Mutating a minibinder against an ACT domain-containing protein

The starting design is an 83-residue minibinder that meets its target, an ACT domain-containing protein, with its first helix and first strand. Every structure and every verdict on binding here comes from computation, with nothing measured in the lab.

Target sequence: MPGGGANEERGARGGRRALGEGAECRVTLVAESFVRPHLLADLTEAMALEGAEIVSATVEPPDRQQVRHTYTVQLPDAAQLPALMRAMRDVAGVYDVTRAQRQASGA

Starting binder: MEIPSLELAKKFKSLDDIIERIKKEAGLEKFRTRKATFNIYPDDGNYYLLLRFEKDPDTPGPSVFVLYNLTTDTIVEVKYSPQ

The predicted pose of the binder on its target:
């Protein structure tokens, strides 16, 4: 529409914060867990079901009965972050999920 | 509409088998994979897994990078990064 044609695209993306970064929630999460089979797969599934897209993942070698996974993920809506972290904590073996600070990783 | 991360999760259920197959196909059976550092990224409609394989920590030498296409389940490249 001449009076608002350009805004229709923005309106169509308004639910994603068309105000700039509908995918602005790029977050790095550290999951700490006891060693168990298929941990990476189960965490990845949990994150995917919450709508997160994995941008990168780093899996450190196990040390004593524990492992640390670091995930950088993209969420379409930052409001989903608490549910995402809870879903990760609900994966068997996972005892801690923390958000890495927005230092260099937040750039 | 399919969610690519769910497809990745399905692939990761077989990740140990994928890594062992990669080791066999790339001739890396003698590498002790003490660190499984990997990056997952989309490119050209595919998802790629970049794996770094290293020898023992006290054996300096090249890292072996394997680029694996998770979408096609194929090894794309094996590269050595000399030190």
């Amino acid at each position: 529409m001449p009076g608002g044609g350009a805004n229709e695209e923005r309106g169509a993306r308004g639910g994603r914060r068309a105000l700039g970064e509908g995918a602005e929630c790029r977050v790095t999460l550290v999951a700490e867990s006891f060693v168990r089979p298929h941990l990476l797969a189960d965490l990845t599934e949990a994150m995917a079901l919450e709508g997160a897209e994995i941008v990168s993942a780093t899996v450190e070698p196990p040390d004593r009965q524990q492992v640390r996974h670091t995930y950088t993920v993209q969420l379409p809506d930052a409001a989903q972050l608490p549910a995402l972290m809870r879903a990760m904590r609900d994966v068997a073996g996972v005892y801690d999920v923390t958000r890495a600070q927005r230092q260099a990783s937040g750039a | 509409m399919e969610i690519p991360s769910l497809e990745l999760a399905k692939k990761f259920k077989s990740l140990d088998d994928i890594i062992e197959r990669i080791k066999k196909e790339a001739g890396l059976e003698k590498f002790r994979t003490r660190k499984a550092t990997f990056n997952i990224y989309p490119d050209d409609g595919n998802y790629y897994l970049l794996l770094r394989f290293e020898k023992d920590p006290d054996t300096p030498g090249p890292s072996v990078f394997v680029l694996y296409n998770l979408t096609t389940d194929t090894i794309v490249e094996v590269k050595y990064s000399p030190q």

The binder's first helix lies along a target helix. Binder Ser5 and Leu6 sit against target Ala48, Leu8 against Thr44, and Ala9 against Thr44 and Glu45. Binder Phe12 covers target Leu40, Ala41 and Thr44, while Lys13 forms a salt bridge with target Glu45. On the binder's first strand, Phe38 and Ile40 meet target strand residues Val59 and Ala57, and Lys35, in the preceding loop, rests on target Pro61.

Mutations are always in the binder. Each mutant is made from, and compared with, the best design so far, which I call the incumbent.

Ser5Asn + Phe12Ala ranks worse than the starting design. The model can no longer place the binder with confidence, so there are no new contacts to read. Alanine removes the ring that covered target Leu40, Ala41 and Thr44, and asparagine puts a larger polar group beside target Ala48. Lost hydrophobic burial is a plausible cause, but the two mutations cannot be separated.

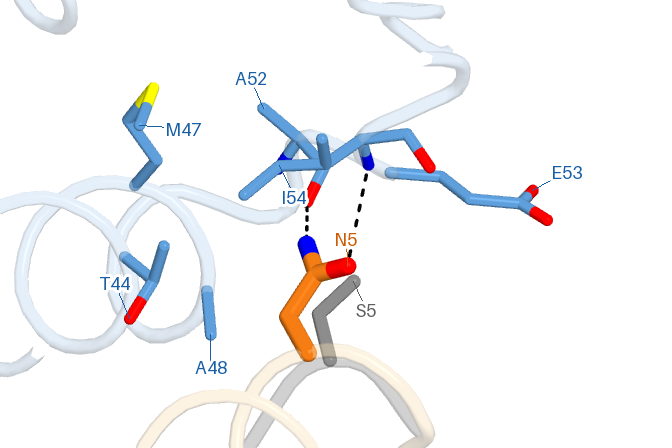
Ser5Asn near target Thr44, Ala48, Glu53 and Ile54, with the old side chain in gray, the new one in orange and target residues in blue. Dashes in these pictures mark polar contacts in a single prediction; only those that persist from model to model count as bonds in the text.

Ala9Lys + Lys13Ser gives a predicted loss, again without a reliable binding mode. Serine is too short to keep the salt bridge to target Glu45. A lysine at position 9 might seem able to replace it, but it must fit where only a methyl group lay against target Thr44 and Glu45. Either crowding or the missing charge pair could be responsible.

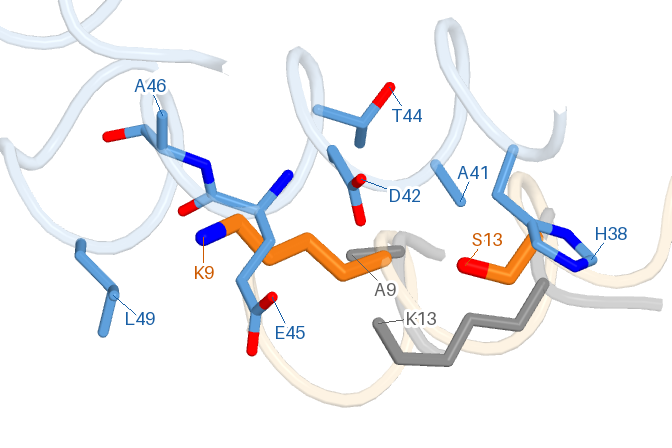
Ala9Lys + Lys13Ser laid onto the earlier pose, near target Ala41, Asp42, Thr44 and Glu45.

Lys35Leu + Ile40Leu leaves the ranking essentially unchanged, so the starting design stays. The binder does shift. Leu35 lies against target Thr58 in place of Pro61, and Leu40 only grazes target Val55, where isoleucine had rested on Ala57. Meanwhile binder Arg34 takes over Pro61, binder Ala36 makes a backbone hydrogen bond with target Val59, and Phe38 moves from Val59 to target Ile54. The strand seems to trade one set of contacts for a comparable one.

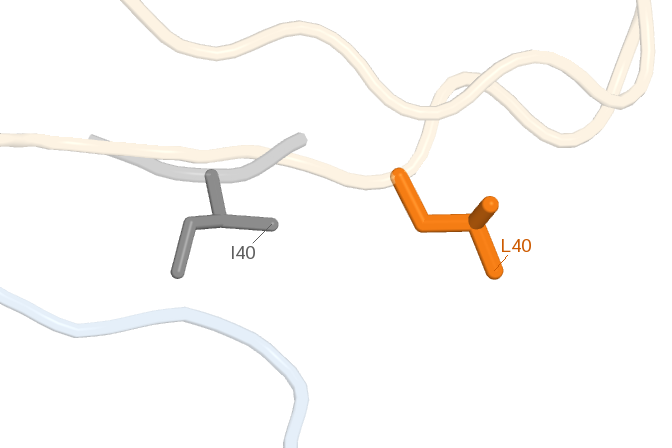
Ile40Leu with the old binder laid onto the new pose, and no target residue close enough to be drawn.

With Ile3Pro + Asp56Glu, the modelled interaction gets stronger, and this mutant becomes the incumbent. Both positions are in binder loops. Ile3 only brushed target Ala48, Pro3 has no persistent contact, and position 56 has none before or after. The contacts do not explain the gain. Proline may stiffen the approach to the first helix, but that is a guess, and neither mutation is tested alone.

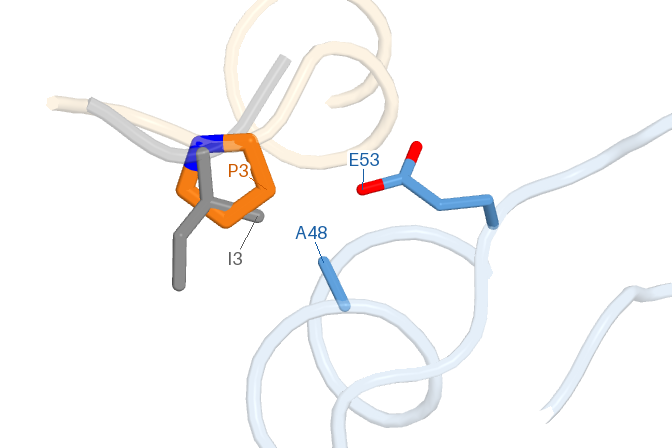
Ile3Pro with target Ala48 and Glu53.

Phe12Leu is favored by the calculation and is carried forward. Leucine covers the same target residues as the ring did, Leu40, Ala41 and Thr44, although binder Ile40 loses its contact with target Ala57. Since this is a single mutation, the gain belongs to it. The patch evidently does not need an aromatic ring, and a somewhat smaller aliphatic side chain may let the two helices settle together more comfortably.

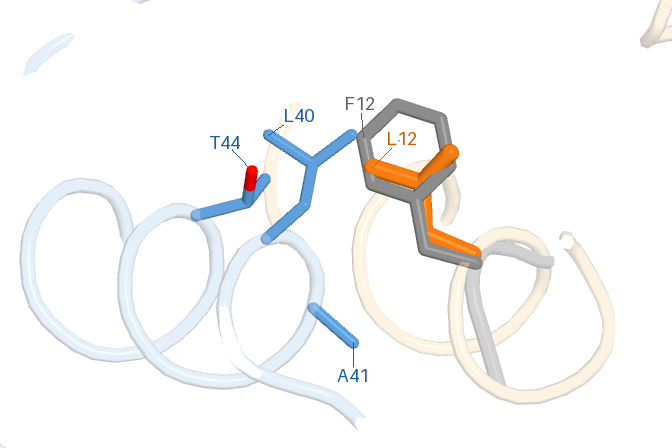
Phe12Leu with the old binder laid onto the new pose, beside target Leu40, Ala41 and Thr44.

Ser5Thr + Ala9Met produces a large predicted loss, and the binder's position becomes uncertain. In the incumbent, Ser5 touches target Ala48 and hydrogen bonds to target Glu53 and the backbone of Ile54, while Ala9 still faces target Thr44 and Glu45. Threonine keeps the hydroxyl and adds only a methyl. Methionine adds much more bulk between the helices, which makes it the likelier suspect.

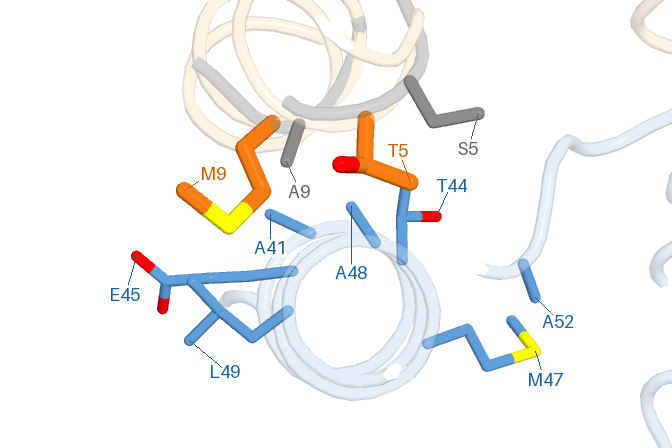
Ser5Thr + Ala9Met laid onto the earlier pose, near target Thr44, Glu45, Ala48 and Ala52.

Ser5Thr + Lys13Tyr ranks better and takes over as incumbent. Thr5 keeps target Ala48, adds a side-chain contact with target Ile54, and hydrogen bonds to the backbone of target Ala52 and Ile54, giving up the bond to Glu53. Lys13 had by now lost its salt bridge and only skimmed target His38, Ala41 and Asp42. Tyr13 lies against His38 and Ala41 and hydrogen bonds to target Asp42 and Glu45.

Both new residues combine nonpolar surface with a hydroxyl, which suits these partly polar sites, and the credit cannot be divided. Threonine is clearly acceptable in this setting, which adds to the suspicion of Ala9Met in the previous mutant.

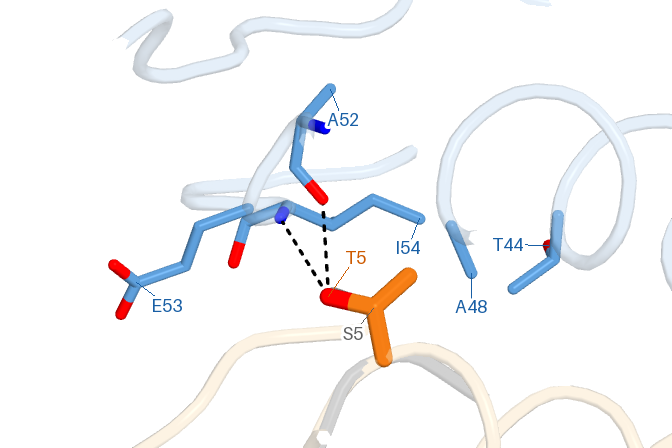
Ser5Thr with target Thr44, Ala48, Ala52, Glu53 and Ile54.

Leu12Ala + Leu15Gln is heavily disfavored, and no dependable complex emerges. Alanine cannot cover target Leu40, Ala41 and Thr44 as leucine does. Binder Leu15, about a turn further along the helix, only just reached target Leu40, and glutamine makes that spot polar. Both mutations take away hydrophobic surface, so either could account for the result.

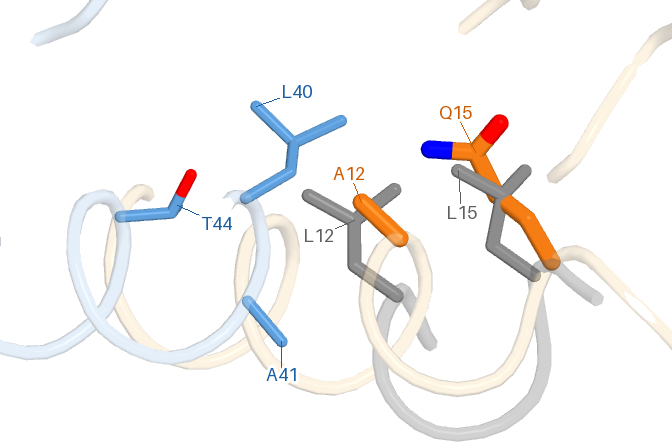
Leu12Ala + Leu15Gln laid onto the earlier pose, beside target Leu40, Ala41 and Thr44.

Leu15Glu on its own makes the modelled interaction far weaker, with no trustworthy placement of the binder. The light contact between Leu15 and target Leu40 hardly explains so large an effect. Perhaps a polar group is costly at the rim of this hydrophobic patch, or perhaps Leu15 helps hold the binder's own helix in place. Both readings fit the glutamine mutant too, so its loss cannot simply be blamed on position 12.

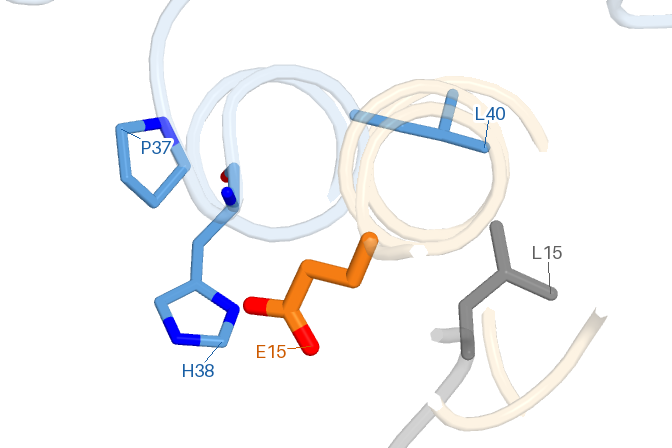
Leu15Glu laid onto the earlier pose, near target Pro37, His38 and Leu40.

Leu8Phe + Tyr13His ranks far worse, and the model cannot settle on how the binder docks. Leu8 lay against target Thr44, where a rigid ring may not fit. Histidine is shorter than tyrosine and may be unable to reach target Asp42 and Glu45 while covering His38 and Ala41. The pair does not tell us which matters more.

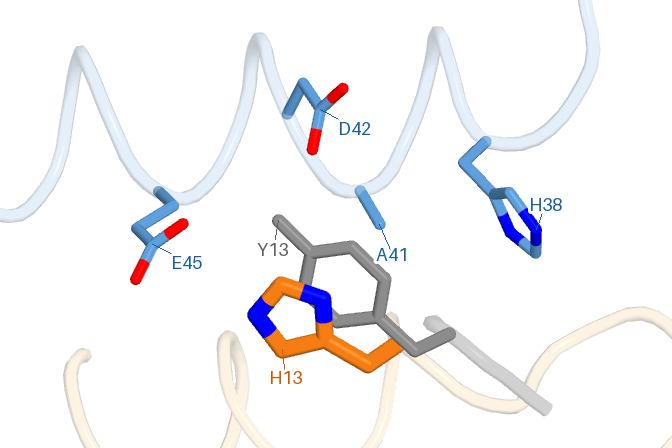
Tyr13His with target His38, Ala41, Asp42 and Glu45.

For Phe38Arg + Tyr41Asn, the predicted loss is large, and the binder adopts a different pose. Phe38 had both a side-chain contact and a backbone hydrogen bond with target Val59, the latter typical of two strands pairing. Arg38 holds no lasting contact. Position 41 goes from grazing target Val55 to grazing target Val35 and Gln65. A charged side chain may be a poor partner for valine, though the loss of the Tyr41 ring could also contribute.

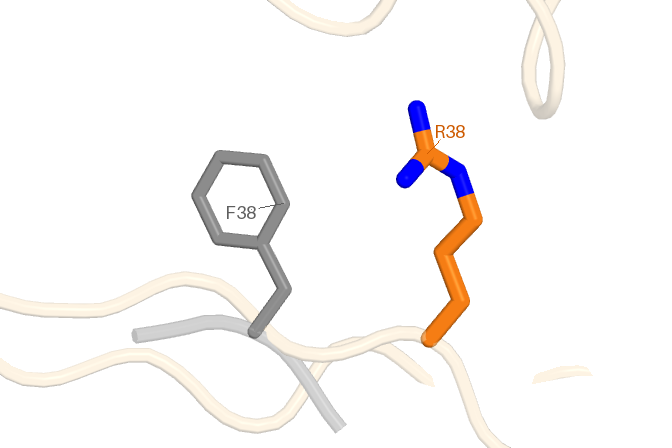
Phe38Arg with the old binder laid onto the new pose, and no target residue near enough to be drawn.

The calculation also strongly disfavors Leu8Tyr + Phe38Tyr, for which it finds no convincing arrangement. Once more a ring replaces the leucine facing target Thr44. At position 38, tyrosine adds a hydroxyl to the ring beside target Val59, and it may end up buried without a partner. Both aromatic substitutions at position 8 accompany large losses, but each has a companion that could be the cause.

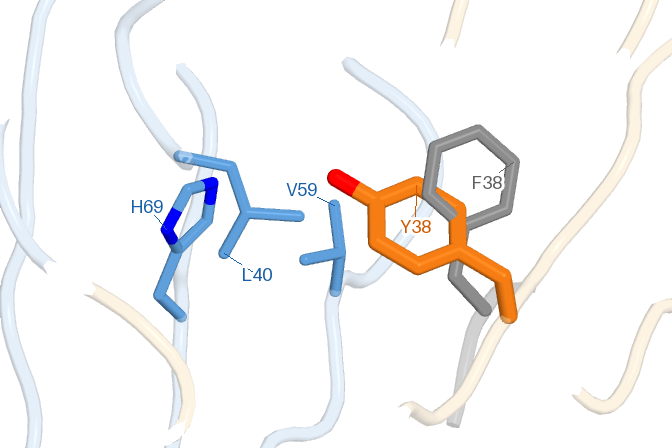
Phe38Tyr laid onto the earlier pose, near target Leu40, Val59 and His69.

Phe38Leu brings a predicted gain and becomes the incumbent. Leu38 keeps the backbone hydrogen bond with target Val59 and still rests against its side chain. The contacts look the same, so the reason has to be inferred: leucine stays nonpolar, unlike arginine or tyrosine's hydroxyl, and its smaller size may suit the close approach of paired strands.

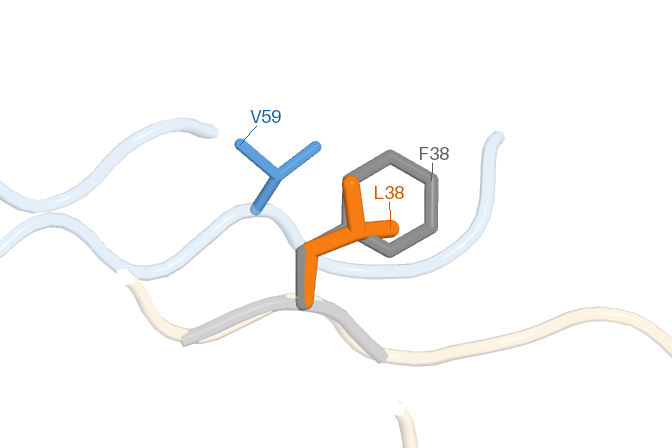
Phe38Leu with target Val59.

Under Leu12Val + Leu38Lys, the modelled interaction gets much weaker and the binding mode is no longer well defined. Valine is shorter than leucine and less comfortable in a helix, so it may cover target Leu40, Ala41 and Thr44 poorly. Lysine brings a charge next to target Val59, as arginine did. Neither is isolated, but the benefit of going from phenylalanine to leucine is no reason to assume that smaller still is better.

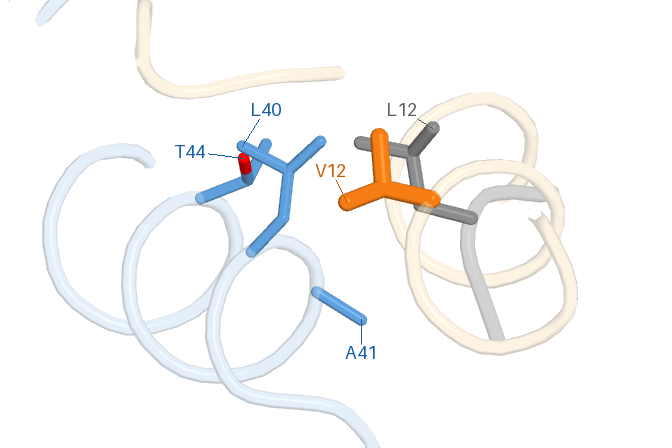
Leu12Val laid onto the earlier pose, beside target Leu40, Ala41 and Thr44.

Tyr47Trp ranks about level with the incumbent and is not kept. On the binder's second strand, Tyr47 had no sustained contact with the target, whereas tryptophan reaches target Ile54. At the same time binder Thr5 loses its hydrogen bond to the backbone of target Ala52. The two effects may roughly cancel.

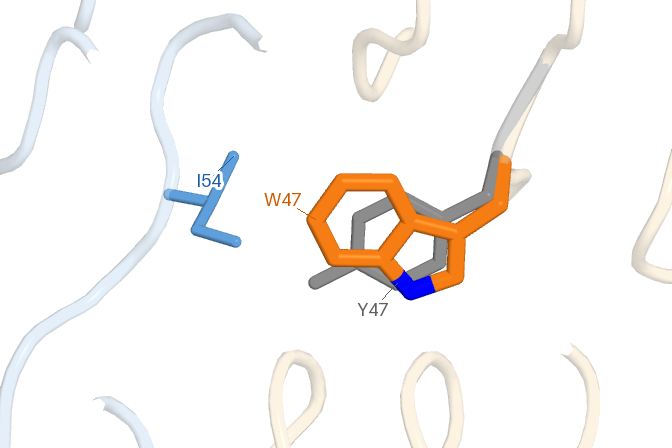
Tyr47Trp with the old binder laid onto the new pose, beside target Ile54.

Leu6Lys makes no appreciable difference to the prediction, and the incumbent stands. Leu6 lay against target Ala48, which lysine only brushes. That contact seems to contribute little, perhaps because the position is exposed enough to accommodate a charge.

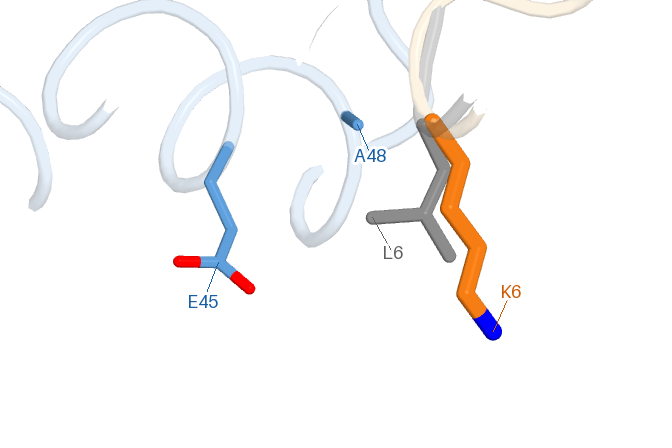
Leu6Lys with target Glu45 and Ala48.

The best design overall is therefore the one reached with Phe38Leu, carrying Ile3Pro + Ser5Thr + Phe12Leu + Lys13Tyr + Phe38Leu + Asp56Glu. It ranks far better than the start, and its interface is predicted with confidence.

Final binder: MEPPTLELAKKLYSLDDIIERIKKEAGLEKFRTRKATLNIYPDDGNYYLLLRFEKEPDTPGPSVFVLYNLTTDTIVEVKYSPQ

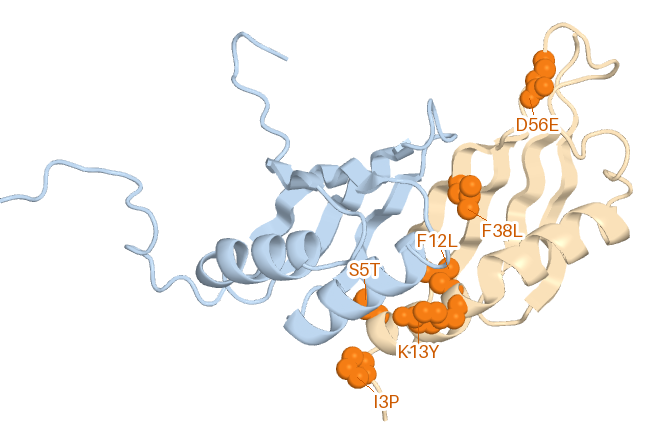
The whole final complex, with the target in pale blue, the binder in pale orange and the side chains that differ from the start as orange spheres.

Against the target helix, the predictions favor a close-fitting binder helix. Leucine at binder position 12 covers target Leu40, Ala41 and Thr44, supported by leucines at 8 and 15 and a small alanine at 9. Hydroxyl-bearing residues, favored as a pair, flank this patch: Thr5 bonds to the backbone of target Ala52 and Ile54, and Tyr13 reaches target Asp42 and Glu45. Position 6 is more forgiving.

Against the target strand, the predictions favor backbone pairing, from binder Leu38 to target Val59 and binder Ile40 to target Ala57, with a medium-sized nonpolar side chain at 38. Binder Asn39 hydrogen bonds to target Thr58, Pro42 rests on target Val55, and Lys35 meets target Pro61 and the backbone of Pro62.

The clearest thing to avoid is glutamate at binder position 15, which is heavily disfavored even alone. On the weaker evidence of paired mutations, the predictions also argue against rings at 8, long side chains at 9, anything smaller than leucine at 12, serine or histidine at 13, glutamine at 15, and charged or hydroxyl-bearing side chains at 38.